The starting design is a 76-residue helical minibinder that rests its first two helices against the putative low molecular weight protein-tyrosine-phosphatase slr0328 of Synechocystis sp. All structures here are predicted, and every verdict on binding comes from scoring their interfaces, not from measurement.

Target sequence: MKLLFVCLGNICRSPAAENIMNAQIDQAGLGAKIVCDSAGTSSYHVGDSPDRRMTESLKKRGYRVQGRARQFFPEDFAEFDLILAMDGDNYRNILAQDPAGQYHHKVKMICDYTEKFGDREVPDPYYGGQAGFEHVIDLLEDACGNLLTSLGKELVN

Starting binder sequence: GEEEKFLKLIRYIEYLFEEFKKLVKEEGIESWNARRVWRRFKYYAKQVKKEYKDLIEKNPELKALIEKQTALLSYV

Predicted complex (target, then binder):
């Protein structure tokens, strides 16, 4: 099972989701069956490390933070089984890269998997204060945990 | 500027090649991680050469930097 988390810049929300999911996969012993990556709908930050503020918040929670920003590629549709958009703009941008609609069934909103929060989108914390980064992490911990539980049931079959 | 963005992308391409070599050593050349990082290296090496064509043609030093990376396309 191959998962791709996608936001705008690939420096805040989607790296957070990737690193949180990696930790949850490792904790569940599913590393041989589930892998993930992240990407951005924009090329603006390609090559940049994750945002320093997001990195600090993740490290305080014990997460390992690694990787560099990359752009989403049309080839990602074939490579990944599930593509998880952080917000509606991300979602629409991803679908626009598949005009034939062949891969649209792979694209979901990550907040479809939240149970503890009513949020329908993962807000962009880039221009906000520290509380925004903490909320994003809380939201993604919930959503990734529920997604992983759902995938674990499917893989038994 | 354009030159600064080009140099940032060169450093990223260099990072990708080093990550590819590390992944080959740790997980094998046919591993999913090694293959996806290699694909990413190829994409950006080609994209930078294409998008910065005019800059490269005017600057032999910058041309040498990208040609060093594209020469590595034969590594695998």
């Amino acid at each position: 099972m191959k998962l791709l988390f996608v936001c705008l810049g690939n420096i805040c929300r989607s790296p957070a989701a990737e690193n949180i999911m990696n930790a949850q996969i490792d904790q569940a012993g599913l590393g041989a069956k589930i892998v993930c990556d992240s990407a951005g709908t924009s090329s603006y930050h390609v090559g940049d490390s994750p945002d320093r503020r997001m990195t600090e918040s993740l490290k305080k929670r014990g997460y390992r933070v690694q990787g560099r920003a990359r752009q989403f590629f049309p080839e990602d549709f074939a490579e990944f089984d599930l593509i998880l958009a952080m917000d509606g703009d991300n979602y629409r941008n991803i679908l626009a890269q598949d005009p034939a609609g062949q891969y649209h069934h792979k694209v979901k909103m990550i907040c479809d998997y939240t149970e503890k929060f009513g949020d329908r989108e993962v807000p962009d914390p880039y221009y906000g204060g520290q509380a925004g980064f903490e909320h994003v992490i809380d939201l993604l911990e919930d959503a990734c945990g529920n997604l992983l539980t759902s995938l674990g049931k499917e893989l038994v079959n | 500027g354009e030159e600064e963005k080009f140099l940032k992308l060169i450093r990223y391409i260099e990072y990708l090649f080093e990550e590819f070599k590390k992944l080959v050593k740790e997980e094998g050349i046919e591993s999913w991680n090694a293959r996806r990082v290699w694909r990413r290296f190829k994409y950006y090496a080609k994209q930078v050469k294409k998008e910065y064509k005019d800059l490269i043609e005017k600057n032999p030093e910058l041309k040498a930097l990208i040609e060093k990376q594209t020469a590595l396309l034969s590594y695998v």

On binder helix 1, Lys8 pairs with target Asp48, Tyr12 lies against target Val46, Gly47 and Arg68, and Tyr15 also meets that arginine. On helix 2, Trp32 nestles among target Lys2, Val35, Glu79 and Phe80. Binder Arg36 and Arg40 form salt bridges to target Asp37, and Arg39 to target Glu79, while Tyr43 and Tyr44 lean on target Phe73.

The first round combines Arg39→Tyr and Tyr44→Asp, and predicted affinity falls steeply. The binder can no longer be placed reliably. Losing the salt bridge to target Glu79 or the ring against target Val46 and Phe73 could be responsible.

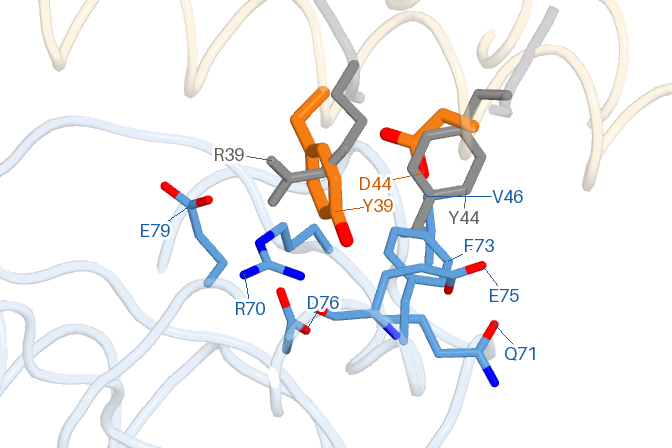
Arg39→Tyr and Tyr44→Asp near target Val46, Phe73 and Glu79, with old side chains gray, new ones orange and target residues blue. Throughout, dashed lines are the polar contacts of just the one model drawn; the text counts only contacts that most of the models share.

Tyr44→Ile, made alone on the starting design, comes out behind in the prediction. The tyrosine touches target Val46 and Phe73 and hydrogen-bonds to the backbone of target Gln71, whereas isoleucine finds no lasting partner. Hydrophobicity without the tyrosine's reach and hydroxyl seems insufficient.

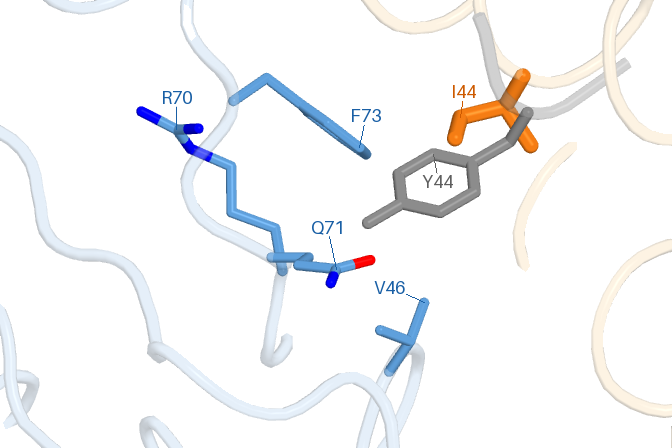
Tyr44→Ile beside target Val46, Gln71 and Phe73.

With Lys8→Tyr and Tyr12→Asn, the predicted effect is negative. The pose becomes uncertain, so new contacts cannot be read. The edits remove both the charge that pairs with target Asp48 and the ring covering the neighbouring loop, and either may matter.

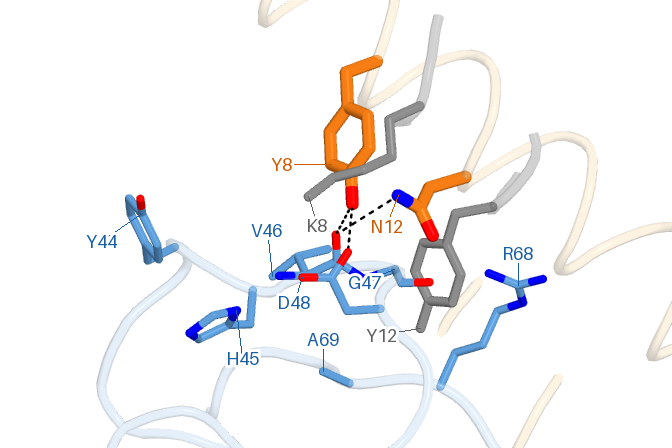
Lys8→Tyr and Tyr12→Asn near target Val46, Gly47, Asp48 and Arg68.

Next come Trp32→Arg and Gln47→Tyr, and the modelled interface deteriorates badly, leaving no trustworthy pose. Binder Gln47 has no stable contact to lose, so suspicion falls on replacing the indole with a positive charge near target Lys2, Val35 and Phe80.

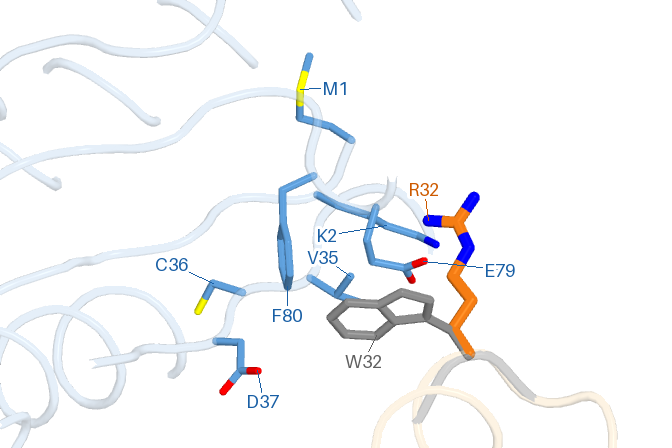
Trp32→Arg among target Lys2, Val35, Glu79 and Phe80.

The fifth round pairs Arg40→Tyr with Thr70→Ile, and predicted affinity rises sharply. Binder Arg40 pairs with target Asp37 but sits near the like charge of target Arg70. Tyrosine hydrogen-bonds to both and lies against target Arg70 and Phe73, while binder Tyr12 gains a hydrogen bond to the backbone of target Ala69. Binder position 70, on helix 3, makes no steady target contact before or after. Relieved repulsion and an effect within the binder's own fold are both plausible. Both edits enter the parent sequence, the best design so far and the basis for further edits.

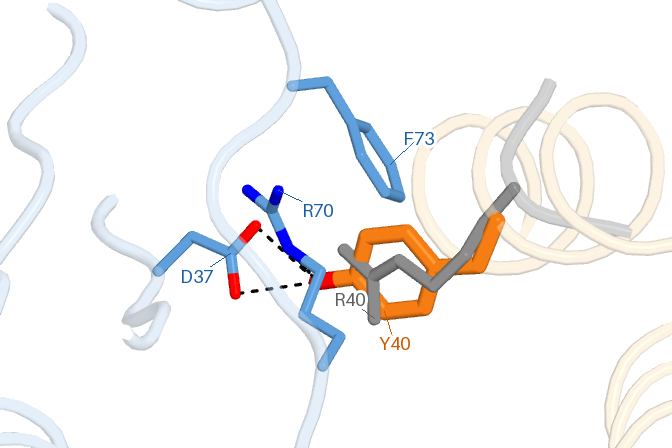
Arg40→Tyr beside target Asp37, Arg70 and Phe73.

Arg35→Tyr comes out ahead in the prediction. The arginine lies close to target Lys2, another positive charge, whereas tyrosine rests against target Glu79 and hydrogen-bonds to it. Trading a repulsion for a polar contact probably explains the gain, and the edit is kept.

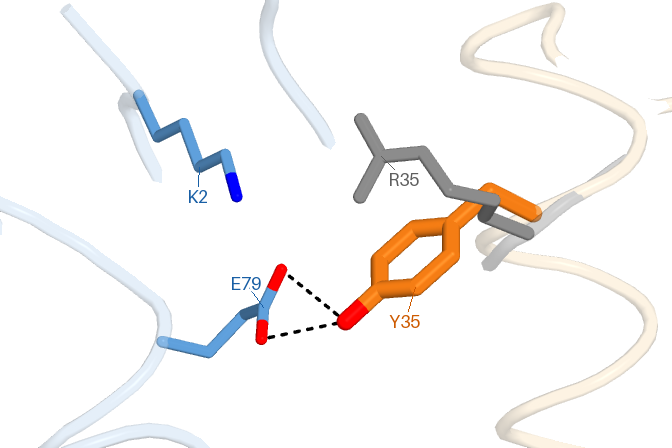
Arg35→Tyr with target Lys2 and Glu79.

Tyr43→Leu leaves predicted affinity about level. Leucine keeps the contact with target Phe73 and exchanges target Gln71 for Glu75, suggesting that a nonaromatic hydrophobic group can serve here. The parent sequence retains tyrosine.

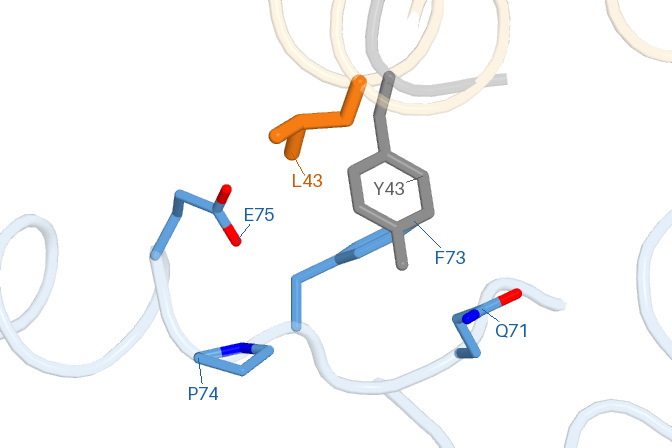
Tyr43→Leu near target Gln71, Phe73 and Glu75.

Tyr15→Trp together with Tyr40→Arg makes little difference to the prediction, and neither is adopted. Tryptophan adds target Gly67 to the existing contact with Arg68. The restored arginine again approaches target Arg70, but may compensate through a salt bridge to target Asp37 and a hydrogen bond to the Arg68 backbone. The two edits could also be offsetting each other.

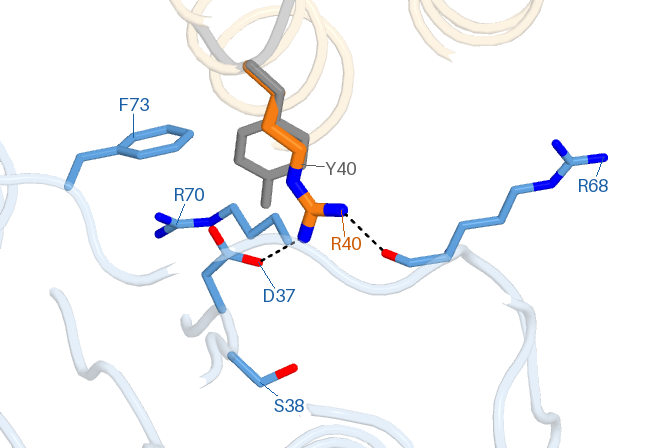
Tyr40→Arg among target Asp37, Arg68, Arg70 and Phe73.

For Arg36→Pro, the predicted effect is strongly negative. In the parent sequence this arginine bridges target Glu18 and Asp37; with proline, no dependable placement emerges. Proline removes the charge and lacks the backbone amide hydrogen that a helix uses, so both pairing and helix geometry may suffer.

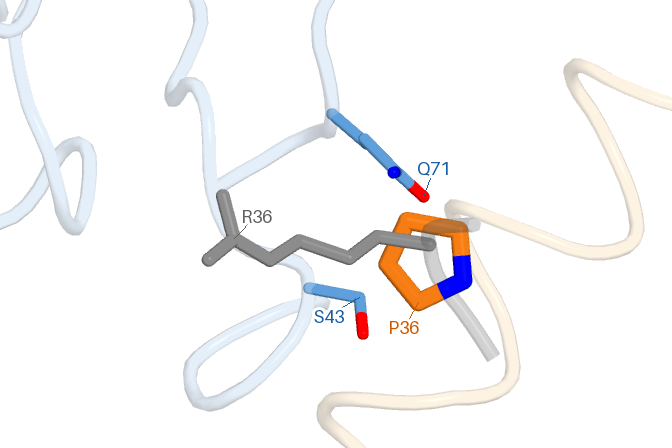
Arg36→Pro near target Ser43 and Gln71, with the old binder laid onto the new pose.

The tenth round introduces Tyr43→Trp and Gln47→Ala, and the modelled interface improves. Tryptophan preserves the packing against target Gln71 and Phe73 and adds a hydrogen bond to target Glu75, while binder Arg39 gains a salt bridge to target Glu79. Alanine gives up only a glancing contact with target Gln71. The indole is an appealing explanation, though alanine's preference for helices may contribute. Both edits join the parent sequence.

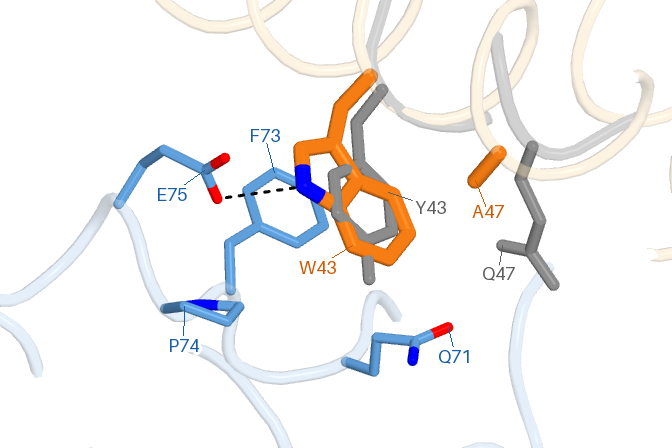
Tyr43→Trp and Gln47→Ala beside target Gln71, Phe73 and Glu75.

Under Lys8→Asn and Trp32→Met, predicted affinity falls a long way, and the binder's position becomes unclear. Asparagine cannot form the salt bridge to target Asp48. Methionine lacks the broad ring that meets target Lys2, Val35, Cys36 and Phe80, as well as the NH that can bond to the Cys36 backbone. Both rounds replacing Trp32 fare very poorly, although neither isolates it.

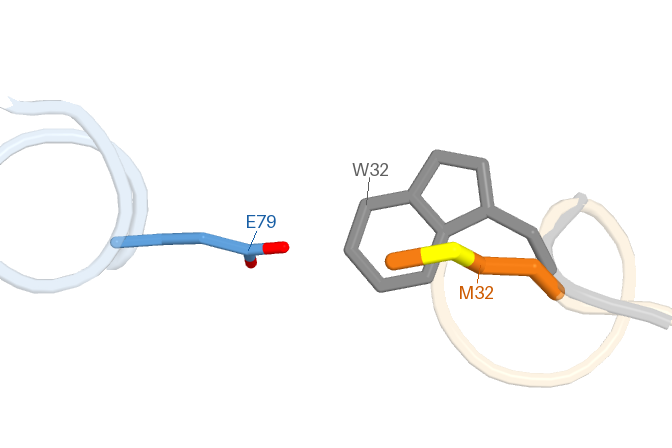
Trp32→Met near target Glu79, with the old binder superimposed on the new pose.

Tyr40→Arg, now tried alone, is roughly neutral in the prediction, and tyrosine stays. Both side chains engage target Asp37, Arg70 and Phe73, and arginine's salt bridge presumably balances its repulsion. This cautions against crediting the fifth round's gain to Tyr40 alone: binder Ile70 may have contributed, or later edits may have changed what position 40 supplies. The contacts do not settle it.

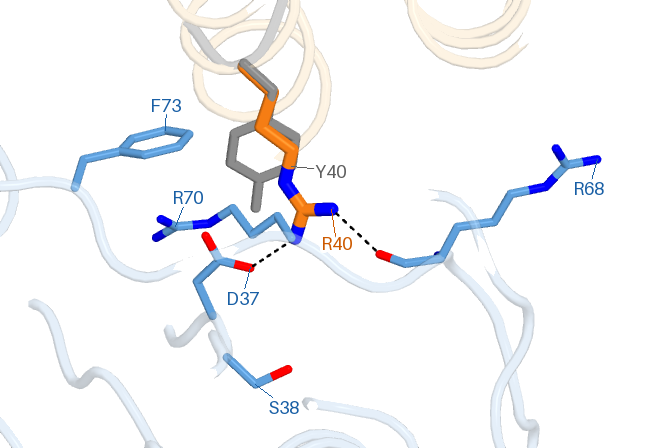
Tyr40→Arg with target Asp37, Ser38, Arg68, Arg70 and Phe73.

A design carrying Tyr12→Thr and Tyr40→Asp comes out behind in the prediction. Threonine reaches only target Gly47, losing Val46, Arg68 and the backbone bond to Ala69. Aspartate pairs with target Arg70 but no longer engages target Asp37, and binder Arg39 shifts its salt bridge from target Asp76 to Asp37. The cost may lie in the uncovered loop, the rearranged charges or both.

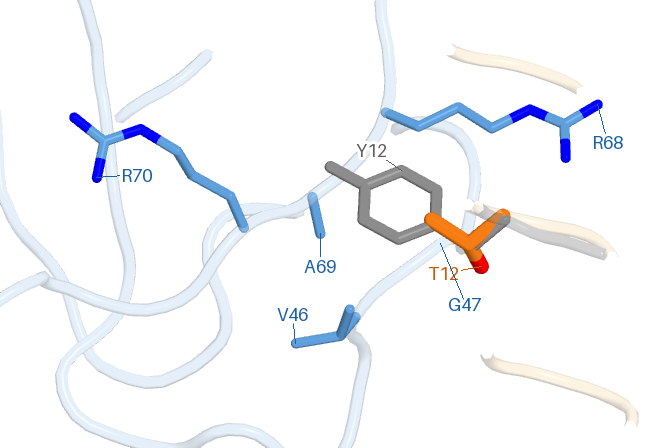
Tyr12→Thr beside target Val46, Gly47, Arg68 and Ala69.

With Trp43→Arg, the modelled interface deteriorates. Arginine still touches target Phe73 and forms a salt bridge to target Glu75, but loses target Gln71. Elsewhere, binder Lys8 and Arg39 lose their bridges to target Asp48 and Glu79, respectively. The new ion pair apparently cannot repay these wider losses.

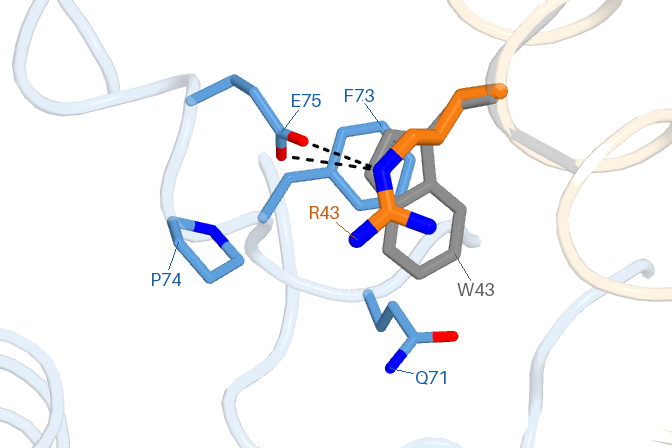
Trp43→Arg near target Gln71, Phe73 and Glu75.

The best design is therefore the parent sequence from the tenth round, carrying Arg35→Tyr, Arg40→Tyr, Tyr43→Trp, Gln47→Ala and Thr70→Ile. It comes out far ahead of the start in the prediction, with a confidently modelled interface.

Final binder sequence: GEEEKFLKLIRYIEYLFEEFKKLVKEEGIESWNAYRVWRYFKWYAKAVKKEYKDLIEKNPELKALIEKQIALLSYV

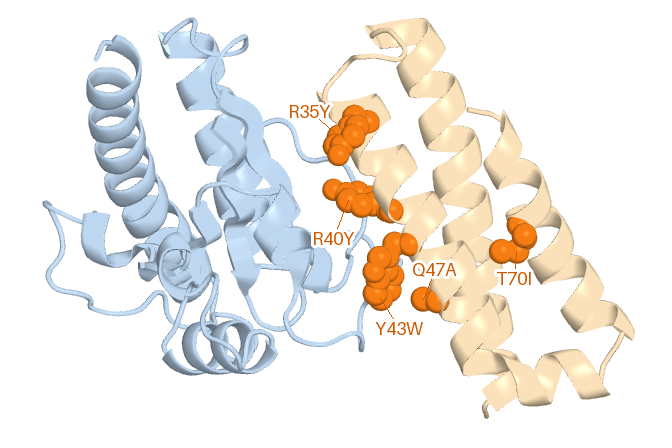
The final complex, with the target pale blue, the binder pale orange and side chains that differ from the start as orange spheres.

Against this target, the predictions favor aromatic residues that combine packing with a hydrogen bond to the target's backbone: binder Tyr12 over target Val46 and Arg68, Trp32 by target Val35 and Phe80, and Tyr44 against target Gln71 and Phe73. Of these, only Tyr44 is tested alone. They also favor keeping binder Lys8, Arg36 and Arg39 opposite the target's carboxylates, although paired edits and proline's backbone effects blur the value of each charge.

Binder position 35 does better with tyrosine than with arginine. Position 40 accepts either, and position 43 prefers a hydrophobic group on target Phe73, with tryptophan doing best in company with binder Ala47. Binder Ile70 is worth retaining, though its role is unexplained. The predictions discourage shrinking the anchors at positions 12, 32 and 44, putting proline at 36, and placing arginine at 43 even where it gains a salt bridge.